The target is a peptidase S24/S26A/S26B/S26C domain-containing protein from Eubacteriales, and the binder is a minibinder of 88 residues.

Target sequence: MHKASVRLEQLMPIILEQIKAGESVQFTPQGTSMRPTIYGGRDQVVLSALPEKLRKYDLPLYRRDNGQYVLHRILKVGESYTCIGDNQYEYEEGVRQDQMLALAKGFIRKGKYHSVDSVSYKCYCRFWHYTRFLRHFWYWLCGGIKRRTAKLFGKGK

Starting binder, the first baseline: DDDDADISVSAFISEIIRFLARERTFSPSASDDGDDDDDQVVELDVDDLRRALRYLRRFLARLAAQNNEKAQERIERAIRLLERILRQ

Here is the predicted structure of the unmutated complex.
């Protein structure tokens, strides 16, 4: 069978039209930047219309100036937004309101729907954010310990 | 069969989008910051596109019988998009 290769930006207008009409659109995101919250290729995200104001911990779909569509979490709200993937440590600053396209209202994992409005999800988002620096520090510290251990054992043969 | 009566226009278009994406794991990717070359591209089966187009055209005819002009315009735009994709 023949395949047509279609850029996501060609499909996005119909997707956004559905959302503007008040429907939700379900997608399977790719990549690893939102682990463990969302596993790309496995889990699905349910997108809905943008609210009047986006808040900290919201998970918007937005378009970078280079044309990439991105689904990352807001961690700072100001004149612009600061966003980051749940599995990342480098913040993306300066995301503008006009780049925002849609908002995730839930996601599907192993066939079960999880609302972003649930208390457990809200607690999870805060827990994951406030432990990010500890996870990053522990990663750095464990890497240093492993390097020192490897030097000691390698030299002490 | 022309009598798929209970699907709302929006749900119908959403089903078409899911159908079109089934061959690949389609997503608005939450891409990492590592690689900047990724064209966010979806591979679509041409036969699936033609089936989706047939379904949309049948649904449009049904909406015309119901005199729902706003829904007709939404379906017509989806049809034009799929036709454009098939011409490339």
């Amino acid at each position: 069978m023949h395949k047509a290769s279609v850029r996501l930006e060609q499909l996005m207008p119909i997707i956004l039209e559905q959302i503007k009409a008040g429907e939700s659109v379900q997608f399977t995101p790719q990549g690893t930047s939102m682990r463990p919250t969302i596993y790309g290729g496995r889990d699905q995200v349910v997108l809905s219309a943008l609210p009047e104001k986006l808040r900290k911990y919201d998970l918007p779909l937005y378009r970078r100036d280079n044309g990439q569509y991105v689904l990352h979490r807001i961690l700072k709200v100001g004149e612009s937004y600061t966003c980051i993937g749940d599995n990342q440590y480098e913040y993306e600053e300066g995301v503008r309101q006009d780049q925002m396209l849609a908002l995730a209202k839930g996601f599907i994992r192993k066939g079960k729907y999880h609302s972003v409005d649930s208390v457990s999800y809200k607690c999870y988002c805060r827990f994951w954010h406030y432990t990010r620096f500890l996870r990053h520090f522990w990663y750095w510290l464990c890497g240093g310990i492993k390097r020192r251990t490897a030097k000691l054992f390698g030299k002490g043969k | 069969d022309d009598d798929d009566a209970d699907i709302s226009v929006s749900a119908f278009i959403s089903e078409i989008i899911r159908f079109l994406a089934r061959e690949r794991t389609f997503s608005p990717s939450a891409s990492d910051d590592g690689d900047d070359d990724d064209d966010q591209v979806v591979e679509l089966d041409v036969d699936d596109l033609r089936r989706a187009l047939r379904y949309l055209r049948r649904f449009l005819a049904r909406l015309a019988a119901q005199n729902n002009e706003k829904a007709q315009e939404r379906i017509e735009r989806a049809i034009r998009l799929l036709e454009r994709i098939l011409r490339q």

Every structure and every binding outcome below comes from computational prediction; none has been measured in a laboratory.

### Variant 1: I17W and Q40L

I17 sits in the binder's helix 1 and Q40 in the loop before strand 1. The baseline has no reliable modelled placement on the target, so neither residue's contacts can be stated. The replacements put a large aromatic at 17 and a greasy side chain at 40. Gain, loss or no change from I17W with Q40L?

Prediction: Loss. The variant is expected to bind less well, and the baseline stays as it was. The new model gives no dependable placement either, so the contacts cannot explain the result. Tryptophan's extra bulk is one possible cause, but the two replacements came together and neither can be singled out.

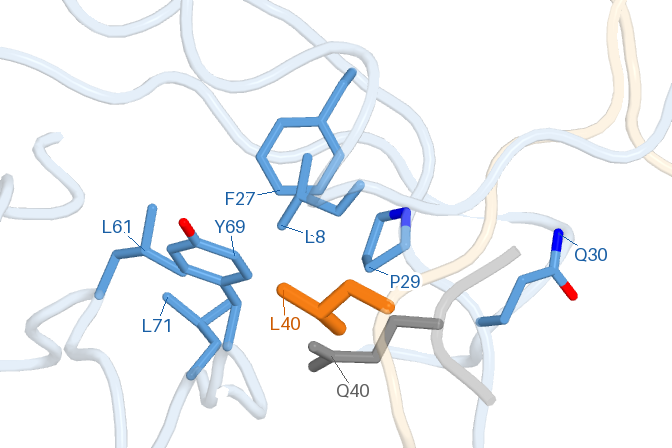
Close-up of Q40L, with the old side chain in gray, the new one in orange and target residues L8, F27, P29, Q30, L61, Y69 and L71 in blue. Each close-up shows one of several predicted models, with close polar atoms joined by dashes; the text goes by what most predictions agree on, which may be fewer bonds.

### Variant 2: F26M and V41M

F26 lies in the loop after helix 1, and V41 opens strand 1. The baseline still lacks a trustworthy pose, so their old contacts are unknown. Both become methionine, which is greasy and flexible. Is F26M with V41M a neutral change as far as binding goes?

Prediction: Yes, neutral. Modelled binding is about the same, and the baseline is kept. No reliable contacts appear in the new model. Both replacements keep a greasy side chain, which may be why little changes.

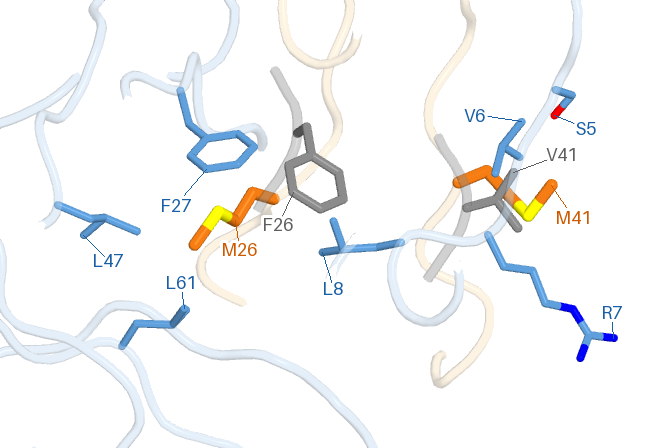
Close-up of F26M and V41M, with target residues S5, V6, R7, L8, F27, L47 and L61.

### Variant 3: E23Q, F26W and E43K

E23 and F26 belong to the loop after helix 1, and E43 is in strand 1. Their contacts in the baseline cannot be read. Two acidic residues go, one replaced by a neutral side chain and one by a basic one, while F26 becomes a larger aromatic. True or false: this variant binds the target less tightly than the baseline does.

Prediction: False; it is expected to bind more tightly, by a plain margin. All three replacements are carried forward. The pose is now clear enough to read: the binder's Q23 grazes the target's K3, K43 lightly touches K3, A4 and S5, and W26 has no lasting contact. These touches are too light to account for the gain, and nothing separates the three replacements.

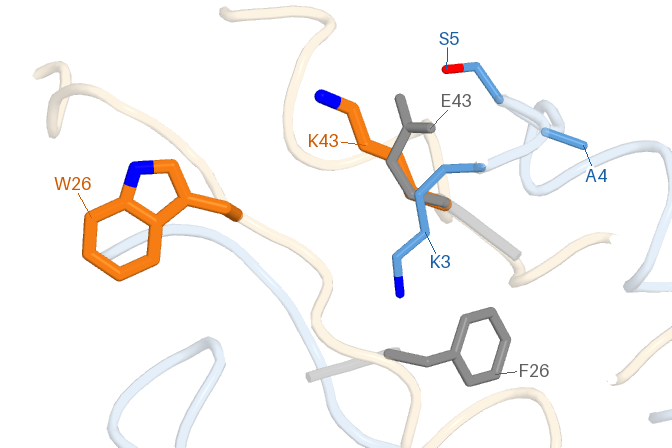
Close-up of F26W and E43K, with target residues K3, A4 and S5.

### Variant 4: R24V and D32Y

Both positions are in the long loop between helix 1 and strand 1. In the baseline, R24 makes a slight contact with the target's K3, and D32 has no lasting contact. Gain, loss or no change from R24V with D32Y?

Prediction: No change. Binding is modelled as roughly equal, so the baseline stands. V24 loses the touch on K3, and Y32 finds no partner. Elsewhere, the binder's Q40 now packs against the target's L8. Arginine and lysine are both positively charged, so giving up that contact probably costs little.

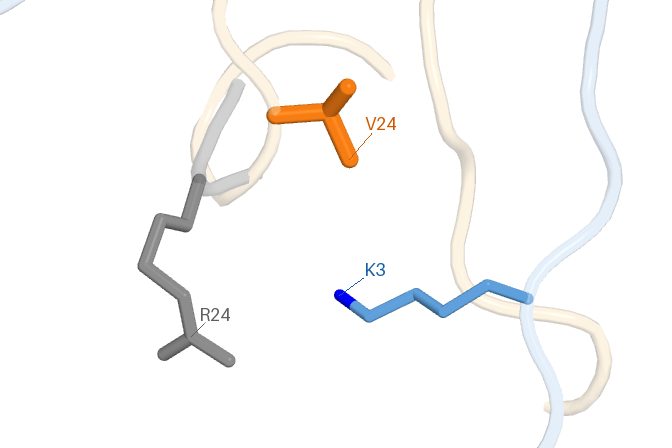
Close-up of R24V, with target residue K3.

### Variant 5: S14R and P28T

S14, in helix 1, lightly touches the target's Q18, E23, S24 and V25. The binder's P28, in the loop, has no lasting contact. The replacements bring a long basic side chain to 14 and a small polar one to 28. Is S14R with P28T a neutral change as far as binding goes?

Prediction: Yes, neutral; the baseline is expected to do about as well and is kept. Yet the model shows many new contacts. R14 packs on Q18 and forms a salt bridge with E23, a natural match of opposite charges. The binder's T28 packs on P29 and L71, hydrogen-bonds with Q30 through both backbone and side chain, and makes a backbone hydrogen bond to S33. Q40 also gains packing on L8. Nothing in these contacts says why the total does not improve.

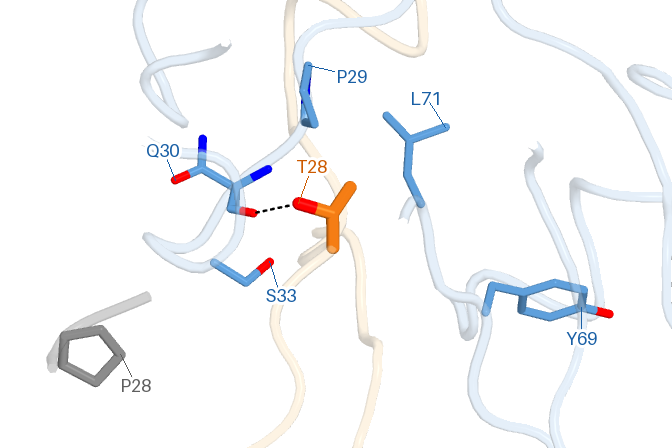
Close-up of P28T, with target residues P29, Q30, S33, Y69 and L71.

### Variant 6: R24I and L81E

R24 grazes the target's K3 from the loop. L81, in helix 3, packs against the target's L11 and I14. One replacement makes 24 greasy; the other makes 81 acidic. True or false: this variant binds the target less tightly than the baseline does.

Prediction: True, it is expected to bind less tightly, and it is set aside. The new pose is not reliable enough to list contacts. A likely reason is that glutamate's charge suits the greasy pair L11 and I14 poorly. R24V was neutral alongside D32Y, which also points towards 81, though L81E is never tried alone.

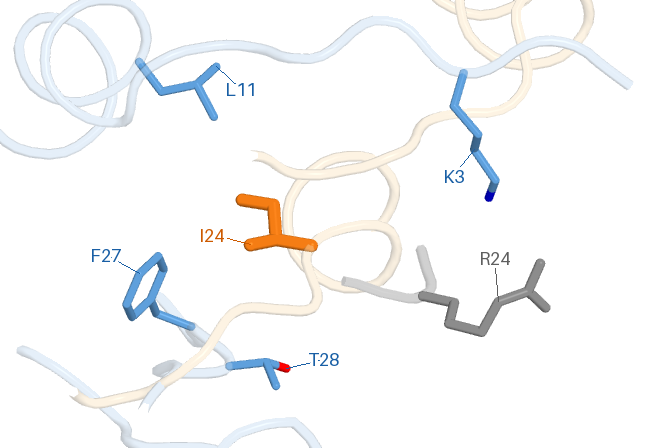
Close-up of R24I, with target residues K3, L11, F27 and T28.

### Variant 7: R18N and L49V

R18, in helix 1, packs against the target's Q26. L49, in helix 2, only brushes A4. Both replacements shorten the side chain while keeping its general character, polar at 18 and greasy at 49. Gain, loss or no change from R18N with L49V?

Prediction: No change. Computed binding is about equal, and the baseline remains. N18 keeps a lighter contact with Q26 and adds a touch on V25, while V49 reaches nothing lastingly. Asparagine is still polar beside a polar glutamine, which may be enough here.

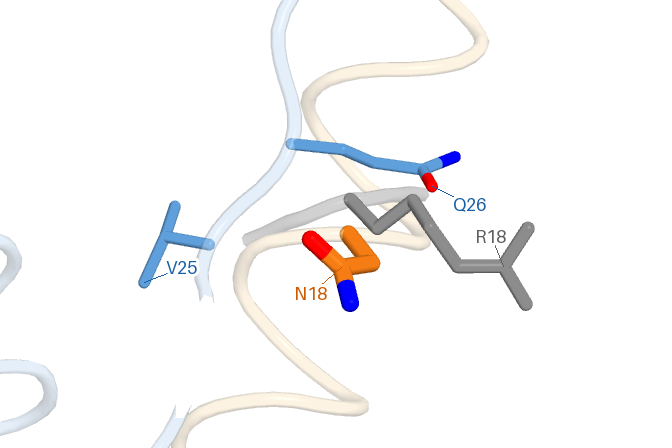
Close-up of R18N, with target residues V25 and Q26.

### Variant 8: I7K and R18Y

I7, near the start of helix 1, lightly touches the target's E23, and R18 packs on Q26. Lysine at 7 would offer a charge opposite to E23's; tyrosine at 18 would swap charge for an aromatic ring. Is I7K with R18Y a neutral change as far as binding goes?

Prediction: Yes, neutral, with modelled binding much the same and the baseline unchanged. K7 makes no lasting contact, so the possible charge pairing never forms in the model. Y18 still packs on Q26, and that retained contact probably helps keep the balance.

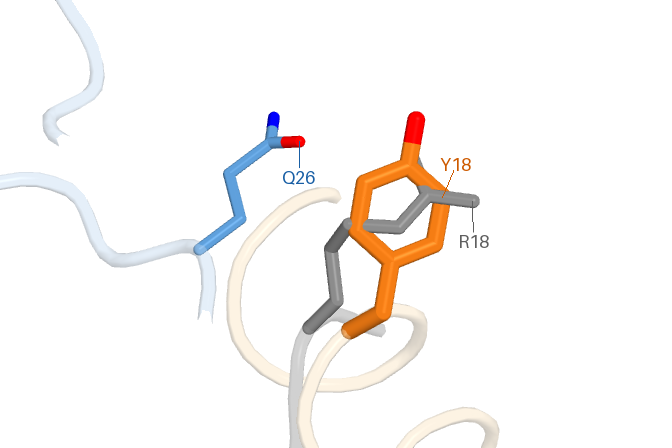
Close-up of R18Y, with target residue Q26.

### Variant 9: L44V and L81F

L44, in strand 1, pairs backbone to backbone with the target's A4 and packs its side chain on V6. L81 packs on L11 and I14 from helix 3. Both positions stay greasy, one smaller and one larger. True or false: this variant binds the target less tightly than the baseline does.

Prediction: True, weaker binding is expected, and the baseline holds. The variant has no dependable pose, so its contacts are unknown. Since greasiness is preserved, changed size is the likelier problem, but the model does not show which position matters.

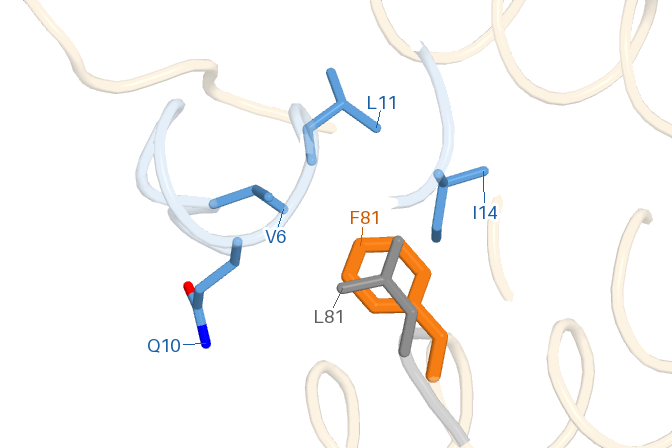
Close-up of L81F, with target residues V6, Q10, L11 and I14.

### Variant 10: A21L and D45P

A21, towards the end of helix 1, barely meets the target's T28. D45, in strand 1, lightly touches H2 and K3. Leucine enlarges the greasy surface at 21, and proline removes a negative charge at 45. Gain, loss or no change from A21L with D45P?

Prediction: Gain, and a large one. Both replacements join the baseline. L21 now packs on the target's F27, P45 keeps the same light touches, and S14 gains packing on E23. Leucine's larger greasy side chain against an aromatic ring is a plausible source of the improvement, though D45P's share is not isolated.

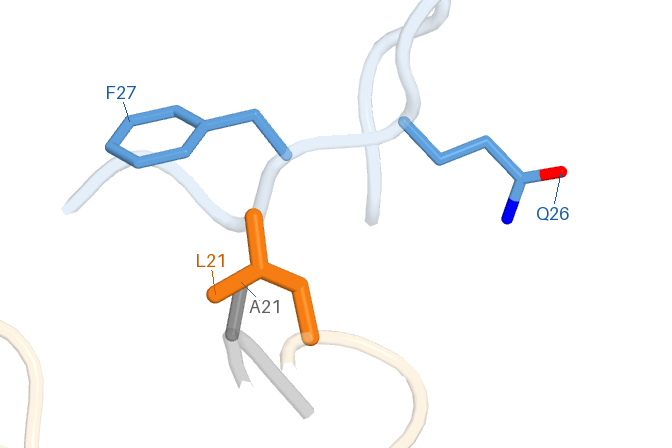
Close-up of A21L, with target residues Q26 and F27.

### Variant 11: L21M and D39Y

L21 packs on the target's F27, and D39, in the loop before strand 1, packs on Q30. The replacements exchange one greasy side chain for another and an acid for an aromatic. Is L21M with D39Y a neutral change as far as binding goes?

Prediction: No, it's detrimental; binding is expected to weaken, and the baseline is retained. M21 still packs on F27. Y39 leaves Q30 and only grazes R7, and S14 loses its packing on E23. The lost contacts may explain the drop, but the two replacements are not separated.

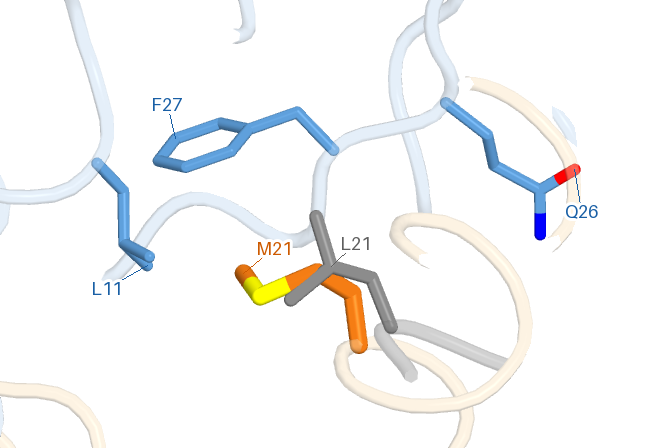
Close-up of L21M, with target residues L11, Q26 and F27.

### Variant 12: I13S and R18T

I13, in helix 1, packs on the target's I14 and Q18. R18 now only lightly touches Q26. Both positions receive small side chains with a hydroxyl group. True or false: this variant binds the target less tightly than the baseline does.

Prediction: True, and by a large predicted margin; the baseline stays. No reliable pose remains to compare. Serine offers little greasy surface to I14, so I13S is a reasonable suspect, but R18T came with it.

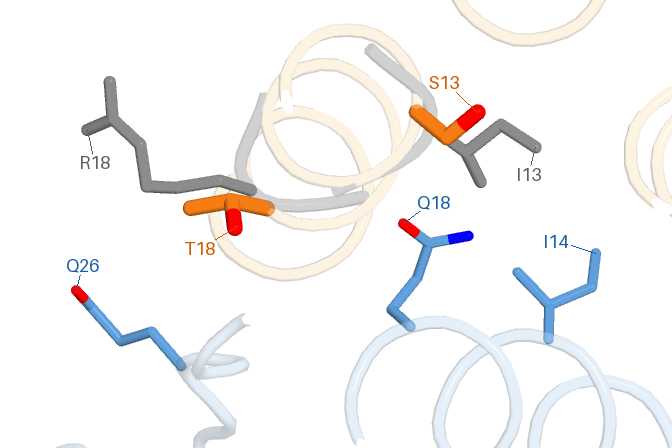
Close-up of I13S and R18T, with target residues I14, Q18 and Q26.

### Variant 13: R22D and V42A

R22, at the end of helix 1, has no lasting contact. V42, in strand 1, pairs backbone to backbone with the target's V6 and packs on L8. Gain, loss or no change from R22D with V42A?

Prediction: Loss, a large one, so the baseline is kept. D22 gains a hydrogen bond to T28, and A42 keeps its backbone pairing but not its packing on L8. S10 and S14 gain hydrogen bonds to Q18, and L21 packs on I15; however, I13 leaves I14, S14 leaves E23, and R74 loses its salt bridge with E17. Alanine is probably too small to fill valine's place, though R22D may contribute.

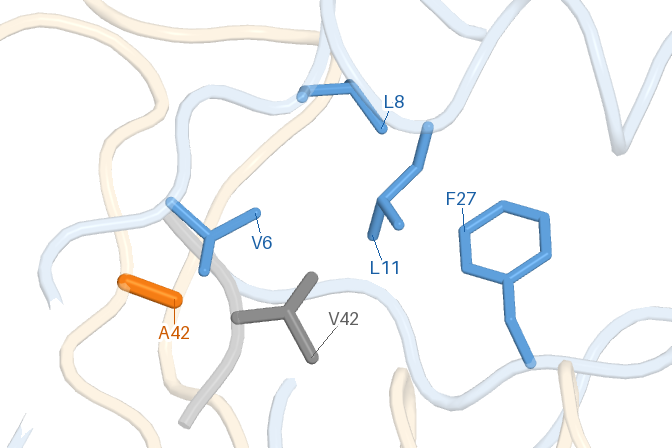
Close-up of V42A, with target residues V6, L8, L11 and F27.

### Variant 14: A11I and L81F

A11, in helix 1, lightly touches the target's E23. L81 packs on Q10 and I14. Both replacements add greasy bulk. Is A11I with L81F a neutral change as far as binding goes?

Prediction: No, it's detrimental, with much weaker binding expected; the baseline is unchanged. I11 still only grazes E23, while F81 packs on Q10, I14 and also L11. But L21 loses F27, and R74 loses its hydrogen bond to Q18. The added bulk may disturb contacts elsewhere, from either position.

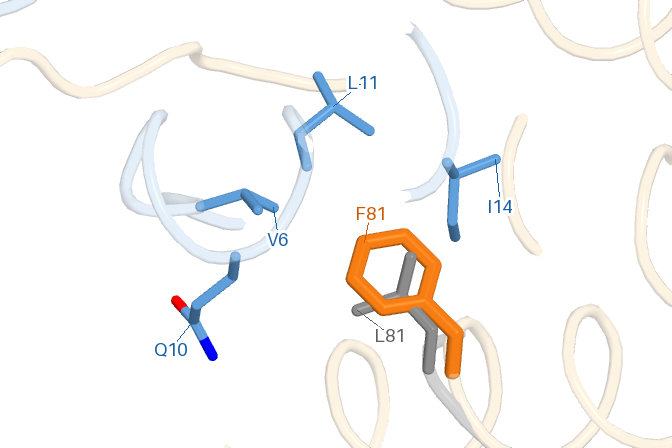
Close-up of L81F, with target residues V6, Q10, L11 and I14.

### Variant 15: R18S and S29D

R18 lightly touches the target's Q26, and S29, in the loop, has no lasting contact. Serine is much smaller than arginine and uncharged; aspartate brings a negative charge to 29. True or false: this variant binds the target less tightly than the baseline does.

Prediction: False; it is expected to bind far more tightly, and both replacements are carried forward. S18 packs on Q26 and hydrogen-bonds to its backbone, while D29 still touches nothing lastingly. S14 gains packing on Q18 and a hydrogen bond to the backbone of S24, and L21 adds I15. I17 loses I15, and L81 loses Q10. A small polar side chain seems to suit position 18, though S29D's part is unresolved.

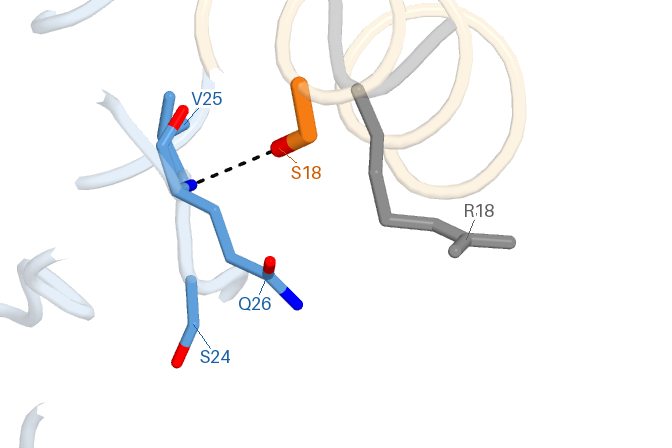
Close-up of R18S, with target residues S24, V25 and Q26.

### What this target wants from a binder

Variant 15 is the best design overall, predicted to bind far better than the starting binder. It carries E23Q, F26W, E43K, A21L, D45P, R18S and S29D.

Final binder sequence: DDDDADISVSAFISEIISFLLRQRTWSPDASDDGDDDDDQVVKLPVDDLRRALRYLRRFLARLAAQNNEKAQERIERAIRLLERILRQ

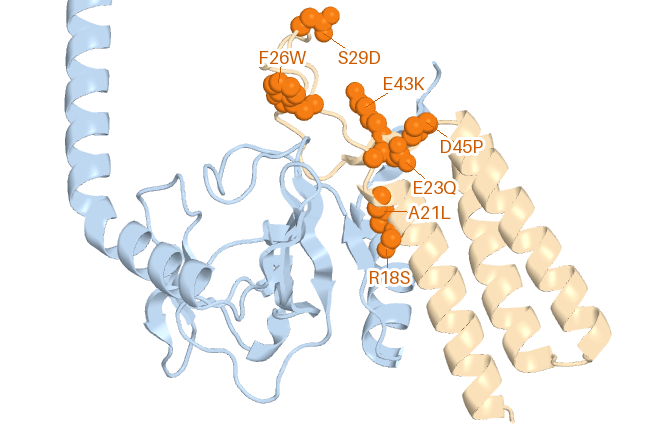
The whole final complex, with the target in pale blue, the binder in pale orange and the side chains that differ from the start as orange spheres.

The predictions favor a greasy face on binder helices 1 and 3. I13, I17 and L81 meet the target's I14, while L21 meets I15 and F27. Leucine is the side chain to keep at 81: glutamate and phenylalanine both fall in losing variants, phenylalanine twice with different partners. At 21, leucine comes with a large gain; methionine's loss is clouded by D39Y. Serine at 13 and tryptophan at 17 are best avoided, with similar doubt.

Binder strand 1 lines up with the target's strand from K3 to L8. V42 and L44 supply both backbone pairing and greasy packing, and the predictions caution against trimming them to alanine and valine respectively.

Polar contacts surround this core. S18 meets Q26, S14 meets Q18, E23 and S24, R74 and R77 pair with the acidic E17, and D38 pairs with the basic R7. Position 18 tolerates asparagine or tyrosine without apparent gain, favors serine, and leaves threonine in doubt because it was paired with I13S. Finally, new contacts alone are no guarantee: S14R with P28T adds several, and predicted binding stays level.